# Editing a nanobody against SdhE

The starting design is a nanobody (VHH) modelled against the FAD assembly factor SdhE, where it sits on a largely helical patch using its CDR2 and CDR3 loops. All structures and binding outcomes here are computed predictions, not experimental measurements.

Target sequence, possibly a single domain: MSEELTLEERKVIYRARRGLKEIDVYFDPYVKNYYLTAPASEKALFAELVAQEDPDLLDWFMEVSEPPQVELKQLIQKLKHYVHG

Starting design: QVQLVESGGSLVQPGGSLRLSCAASGRTDSTKTMGWFRQAPGKEREFVAAIMPRYGLTNYADSAKGRFTLSRDNTKNTVYLQMNSLKPDDTAVYYCAASSSLYIGGDEDEYDYWGQGTQVTVSS

Predicted starting complex, target first:
Amino acid sequence: MSEELTLEERKVIYRARRGLKEIDVYFDPYVKNYYLTAPASEKALFAELVAQEDPDLLDWFMEVSEPPQVELKQLIQKLKHYVHG
Amino acid sequence: QVQLVESGGSLVQPGGSLRLSCAASGRTDSTKTMGWFRQAPGKEREFVAAIMPRYGLTNYADSAKGRFTLSRDNTKNTVYLQMNSLKPDDTAVYYCAASSSLYIGGDEDEYDYWGQGTQVTVSS
């Protein structure tokens, strides 16, 4: 494992811990197992995802509404797949 | 401003069931969470359960898990607490509470609005 994280990676990982189990159930496994080795484009997209407000994230993960960008929708589905199979 | 009105409290036998209702009125679009607390005589008020009605997401205190079920009817701005397998220890005044935040935990200070309570008594 790398001994050091970049500043950007540290900020994203910190921001990804929401303190809401309904979001953290998806973010925590991704951060632990996938984020650091993901392609740069996916890491940038995850950074954009964690920048969103909790009510928007809950709406999207619970499928009450959809994100405005197809790439965010696809990433959310990937995160859900890692947890649910 | 949100007003909460509880109903359904009564006397029941041990092992019995009871359904409590909490109807919200006023500026209900600002509430994200609705929950139940209870207070037995001589004891501190304690958390029972909470729900985010938009999502159906719930949190239950250990004393309620497996026996109590929250549900909601968003067309009536009402949440329900179905209480089964009631025990004398469940005797209390049950209070409905609501929060403008996504908080569904048991910290009373996170809840902005409170009802006046409904009495539940479990006795032979």

Residues are numbered sequentially along each chain, not by an antibody scheme. In the binder's CDR2, Arg54 pairs with target Asp59, while Tyr55 and Leu57 meet on target Met62. In CDR3, the binder's Leu102 lies around target Pro55 and Leu58. Each design is compared with the incumbent, the best design so far, which at first is the starting one.

## 1. L102F

The binder's Leu102, in CDR3, rests against target Leu20, Asp54, Pro55 and Leu58. What happens when L102F puts an aromatic ring on this mostly nonpolar surface?

Result: The design is disfavored by the calculation, and its placement on the target is uncertain. Phenylalanine is hydrophobic like leucine, but its larger, flat side chain may fit less well.

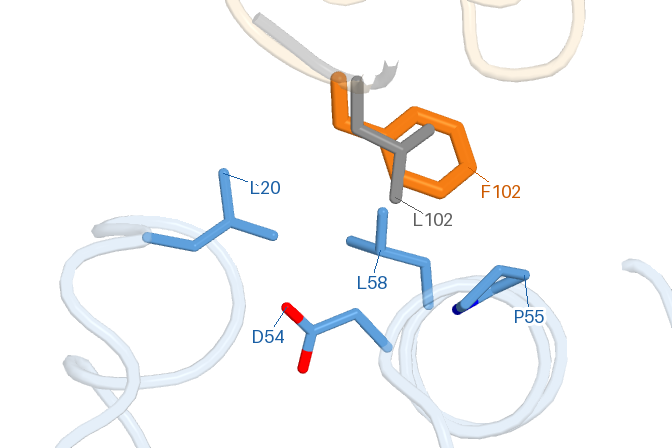
L102F beside target Leu20, Asp54, Pro55 and Leu58, with the old side chain gray, the new one orange and target residues blue. Each close-up shows one of several predicted models, with close polar atoms joined by dashes; the discussion ignores those that don't recur across predictions.

## 2. R54L

In CDR2, the binder's Arg54 forms a salt bridge with target Asp59. How does R54L, which trades charge for a hydrocarbon side chain, compare?

Result: The calculation disfavors it and finds no reliable binding position. Leucine cannot pair with a carboxylate, so losing the salt bridge is the likely cost.

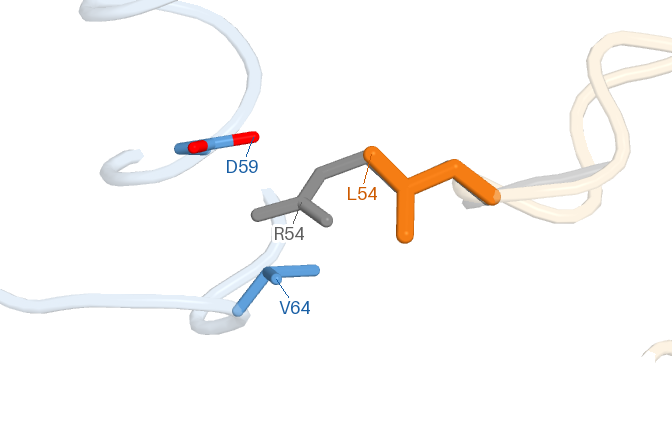
R54L overlaid on the earlier design's pose, with target Asp59 and Val64.

## 3. L102Y

L102Y gives the binder a ring with a hydroxyl where Leu102 meets target Leu20, Asp54, Pro55 and Leu58. Does a polar tip suit a site that includes an aspartate?

Result: This design is disfavored, with no dependable model of the complex. Tyrosine and phenylalanine share a bulky ring, which points to shape as the difficulty.

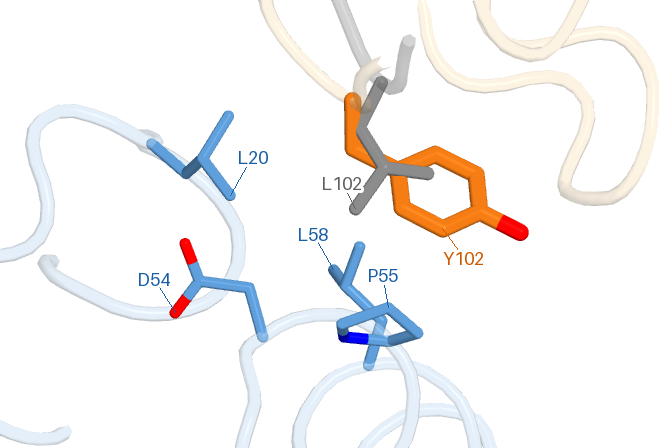
L102Y among target Leu20, Asp54, Pro55 and Leu58.

## 4. E108A

The binder's Glu108, in CDR3, makes no consistent contact with the target. What follows when E108A removes its negative charge?

Result: The calculation rates the two designs about equally, so the incumbent stays. Ala108 also remains off the target. Elsewhere, the binder's Tyr55 gains a hydrogen bond to the backbone of target Pro55, without an overall benefit.

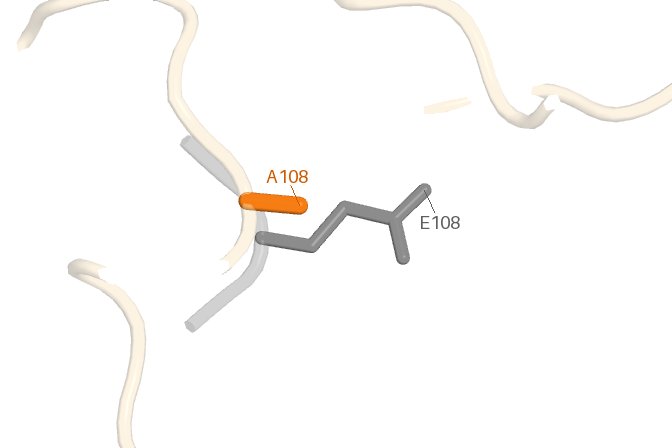
E108A, with no target residue near enough to draw.

## 5. Y55V

The binder's Tyr55, in CDR2, covers target Leu58, Asp59, Met62 and Val64 and hydrogen-bonds to Asp59. Can the small, branched side chain of Y55V serve here?

Result: Valine is disfavored by the calculation, which cannot place the nanobody with confidence. It probably covers too little of the patch, and its side chain offers no hydrogen bond.

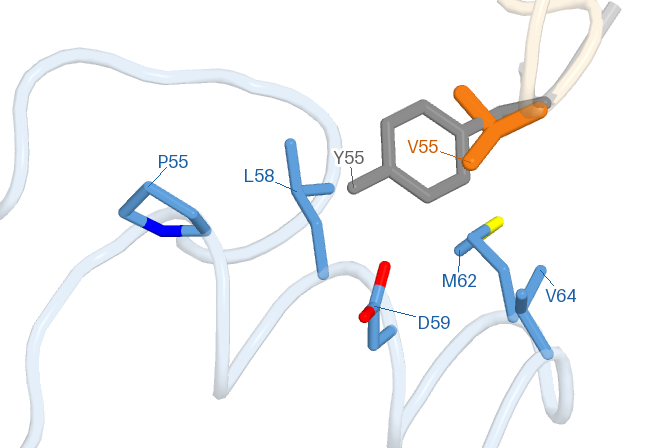
Y55V superimposed on the earlier pose, with target Pro55, Leu58, Asp59, Met62 and Val64.

## 6. Y55T

Y55T keeps a hydroxyl at binder position 55 but removes the ring that lies over target Leu58, Met62 and Val64. Is a hydroxyl what the site beside target Asp59 needs?

Result: The edit is disfavored, and the docking is uncertain. Threonine holds its hydroxyl close to the backbone, so it likely lacks both tyrosine's reach and its packing surface.

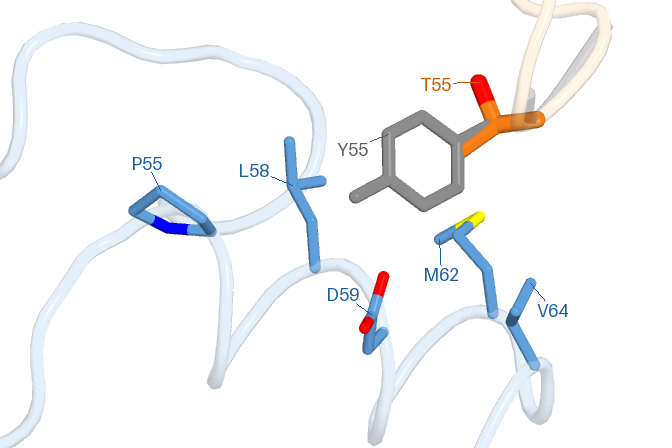
Y55T set on the earlier pose, near target Pro55, Leu58, Asp59, Met62 and Val64.

## 7. Y55L

Y55L replaces the same binder tyrosine with a purely aliphatic side chain, longer than valine. How does it suit the nonpolar target residues Leu58, Met62 and Val64?

Result: The calculation disfavors leucine too, and no clear binding position emerges. Hydrophobicity alone seems insufficient. The missing ring, the missing hydrogen bond to target Asp59, or both could be responsible.

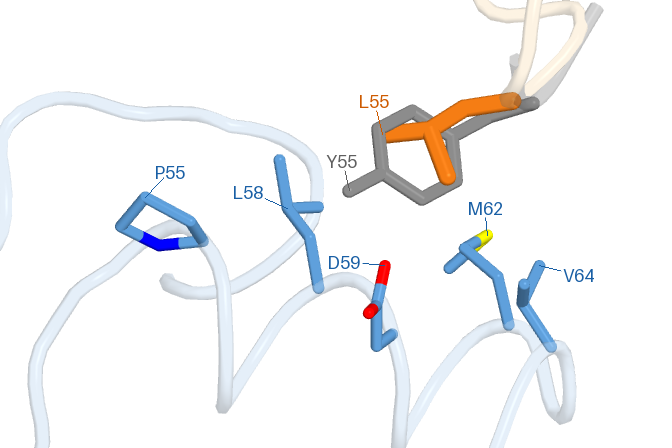
Y55L overlaid on the earlier pose, facing target Pro55, Leu58, Asp59, Met62 and Val64.

## 8. R54T and Y55F

The binder's Arg54 and Tyr55 both make polar contacts with target Asp59. R54T swaps the charge for a short polar side chain, while Y55F keeps the ring without its hydroxyl. How does the pair fare?

Result: Together they are disfavored, and the complex is poorly defined. Giving up both the salt bridge and the hydrogen bond is a plausible cause, but the cost of each edit cannot be separated.

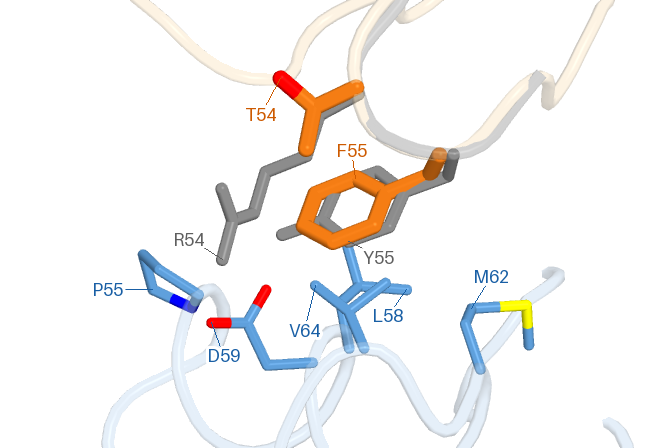
R54T and Y55F laid over the earlier pose, with target Pro55, Leu58, Asp59, Met62 and Val64.

## 9. Y55W

Y55W puts a double ring where the binder's Tyr55 spans target Leu58, Asp59, Met62 and Val64. What does the site make of a larger aromatic?

Result: Tryptophan is favored by the calculation, and this design becomes the incumbent. Trp55 still contacts target Leu58 and Met62 and hydrogen-bonds to Asp59, while it gains Pro55 and lets go of Val64. Its indole offers a broad face together with a hydrogen-bond donor, a combination that valine, threonine, leucine and phenylalanine all lack and that probably suits this patch.

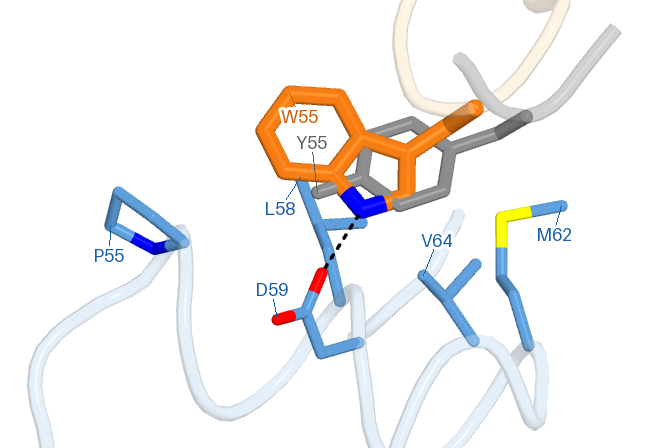
Y55W with target Pro55, Leu58, Asp59, Met62 and Val64.

## 10. L57Y

Further along CDR2, the binder's Leu57 leans on target Glu22 and Met62. Does the aromatic side chain of L57Y suit this neighboring spot?

Result: The design is strongly disfavored, and the calculation cannot settle on how it docks. Tyrosine may be too bulky for the space leucine occupies.

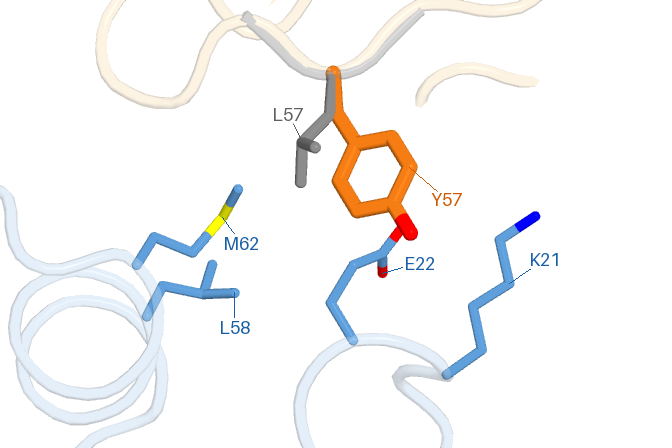
L57Y superimposed on the earlier pose, with target Lys21, Glu22, Leu58 and Met62.

## 11. K32Y

The binder's Lys32, in CDR1, only grazes target Pro55. What happens when K32Y replaces its flexible, charged chain with a ring?

Result: The calculation favors the edit, which joins Y55W in the new incumbent. Tyr32 now sits against target Pro55. Aromatic faces often pack well with proline rings, which likely explains the gain.

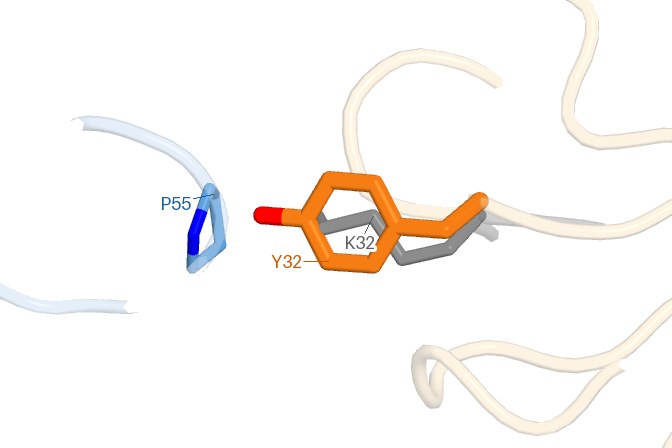
K32Y next to target Pro55.

## 12. L102R

In this incumbent, the binder's Leu102 touches target Asp54, Pro55 and Leu58. How does L102R fare, bringing a positive charge near that aspartate?

Result: Arginine is heavily disfavored by the calculation, with no trustworthy placement. A long, charged side chain probably sits poorly against target Pro55 and Leu58, despite the nearby acid.

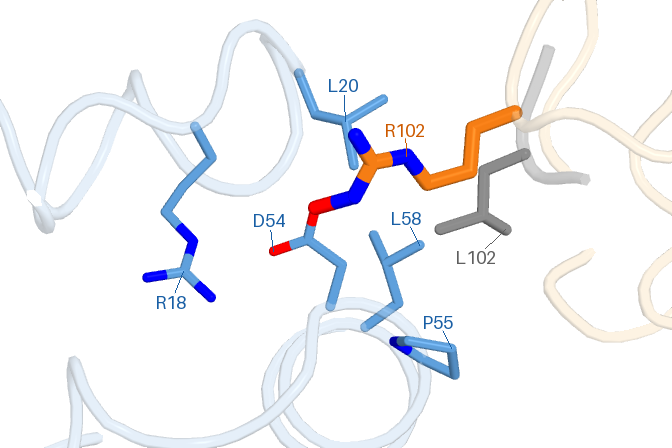
L102R with target Arg18, Leu20, Asp54, Pro55 and Leu58.

## 13. L102I

L102I keeps the size and hydrophobicity of the binder's Leu102 but moves its branch closer to the backbone. Is that difference felt against target Asp54, Pro55 and Leu58?

Result: The calculation strongly disfavors the design. Ile102 keeps those contacts and also reaches target Leu20, so the contacts do not explain the drop. The exact side-chain shape, or its effect on the CDR3 backbone, may matter.

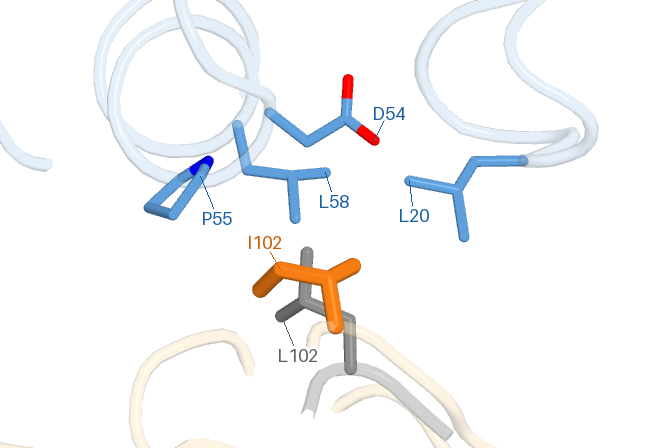
L102I beside target Leu20, Asp54, Pro55 and Leu58.

## 14. L57N

The binder's Leu57 now rests mainly on target Glu22. Does L57N, with a polar amide of similar size, make a suitable partner for that glutamate?

Result: Asparagine is disfavored by a wide margin, and the binding position is unresolved. Taken with L57Y, this suggests that the position needs a compact nonpolar side chain, even beside an acid.

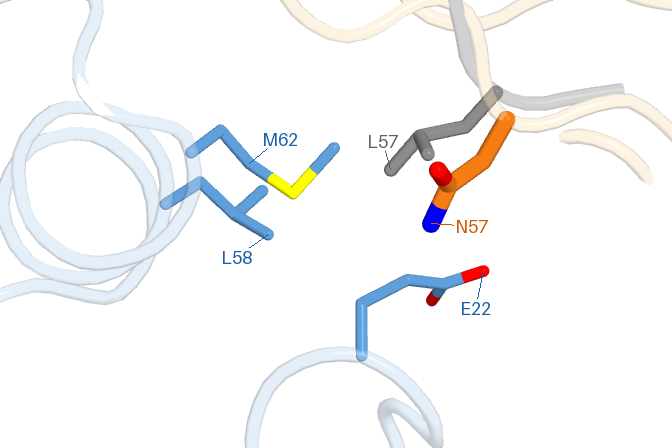
L57N overlaid on the earlier pose, near target Glu22, Leu58 and Met62.

## 15. L57I and I104K

L57I rebranches the binder's Leu57, which touches target Glu22. I104K adds a positive charge in CDR3, where the binder's Ile104 has no regular target contact. What do they do together?

Result: The pair is favored by the calculation, and both edits enter the incumbent. Ile57 contacts target Glu22 and Met62, and Lys104 forms a new salt bridge with Glu22. The packing, the charge pairing or both could help, since neither edit is tested alone.

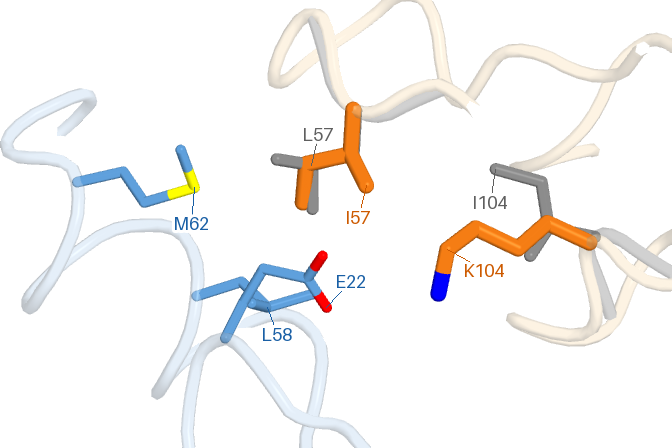
L57I and I104K with target Glu22, Leu58 and Met62.

## 16. T31I

The binder's Thr31, in CDR1, makes no lasting contact with the target. Does T31I, which adds hydrophobic surface next to the binder's Tyr32, change anything?

Result: The calculation has no real preference, and the incumbent is kept. Ile31 does not engage the target either, so its extra surface apparently goes unused.

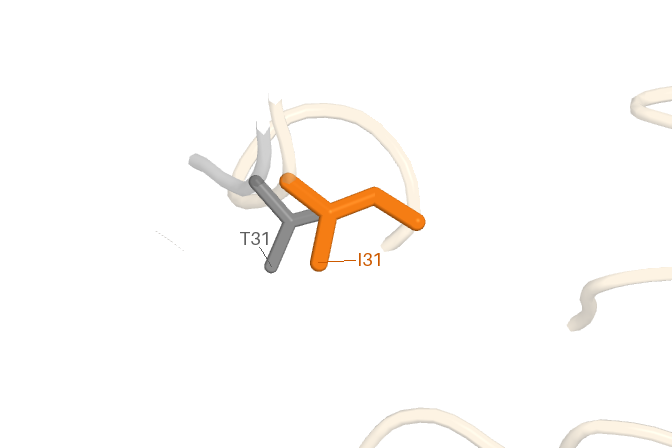
T31I, with no target residue close enough to show.

## 17. D29S

The binder's Asp29, also in CDR1, likewise has no consistent target partner. What comes of D29S, which leaves a small, neutral side chain?

Result: This design is strongly disfavored, and its docking becomes uncertain. Target contacts offer no explanation. The aspartate might help shape CDR1, but that is conjecture.

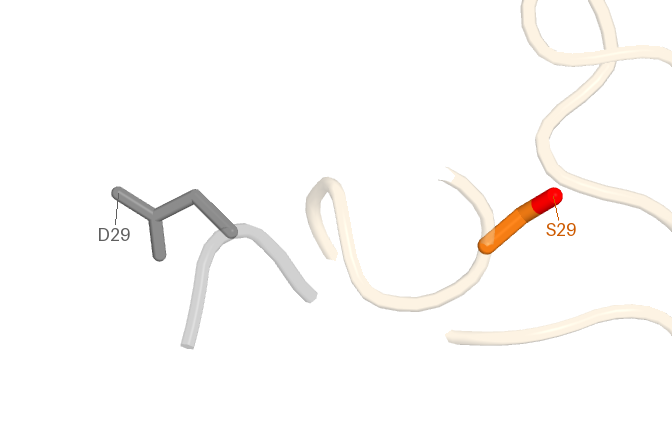
D29S superimposed on the earlier pose, with no target residue in drawing range.

## 18. L102F

With K32Y, Y55W, L57I and I104K in place, the binder's Leu102 lies against target Leu20, Asp54, Pro55 and Leu58. How does L102F fare in these new surroundings?

Result: It is strongly disfavored by the calculation. Phe102 touches the same target residues, but the binder's Tyr32 loses its contact with target Pro55. The larger ring may disturb the fit around that proline, consistent with a site that prefers leucine's shape.

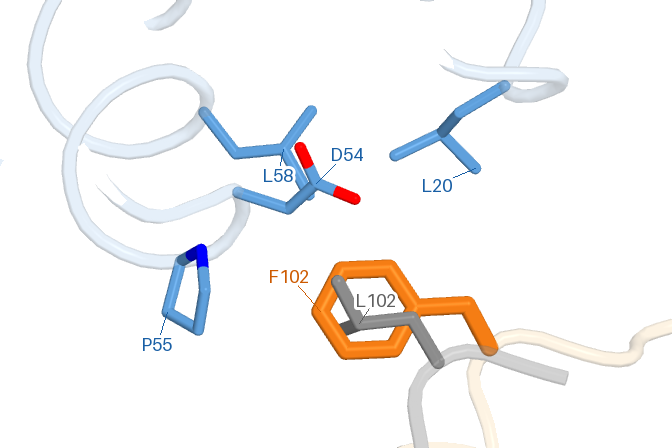
L102F in this incumbent, with target Leu20, Asp54, Pro55 and Leu58.

## What SdhE wants from a binder

The best design is that of trial 15, carrying K32Y, Y55W, L57I and I104K. The calculation favors it far above the start, although its predicted interface is only moderately confident.

Final design: QVQLVESGGSLVQPGGSLRLSCAASGRTDSTYTMGWFRQAPGKEREFVAAIMPRWGITNYADSAKGRFTLSRDNTKNTVYLQMNSLKPDDTAVYYCAASSSLYKGGDEDEYDYWGQGTQVTVSS

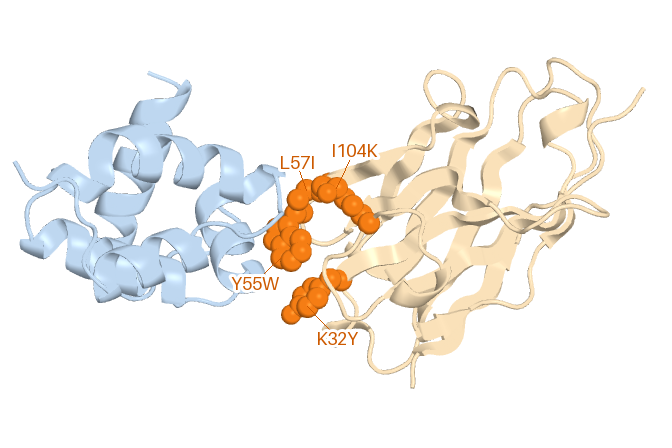
The whole final complex, with the target pale blue, the binder pale orange and side chains that differ from the start as orange spheres.

The predictions favor close packing over target Pro55, Leu58 and Met62, flanked by positive charges. At binder position 55 they favor tryptophan, which covers that patch and hydrogen-bonds to target Asp59. At binder position 32 they favor tyrosine against target Pro55. Binder position 102 does best with leucine, against target Leu20, Asp54, Pro55 and Leu58, and position 57 with a compact aliphatic side chain against target Glu22 and Met62. The binder's Arg54 pairs with target Asp59, and its Lys104 with target Glu22, though Lys104 is tested only in company with Ile57.

In the binder, the predictions argue against smaller, nonaromatic side chains at 55, tyrosine or asparagine at 57, and removing the charge at 54. At 102 they disfavor aromatic rings, arginine and even isoleucine. Away from the interface, E108A and T31I make little predicted difference, but the binder's Asp29 is best kept even though it makes no consistent contact with the target.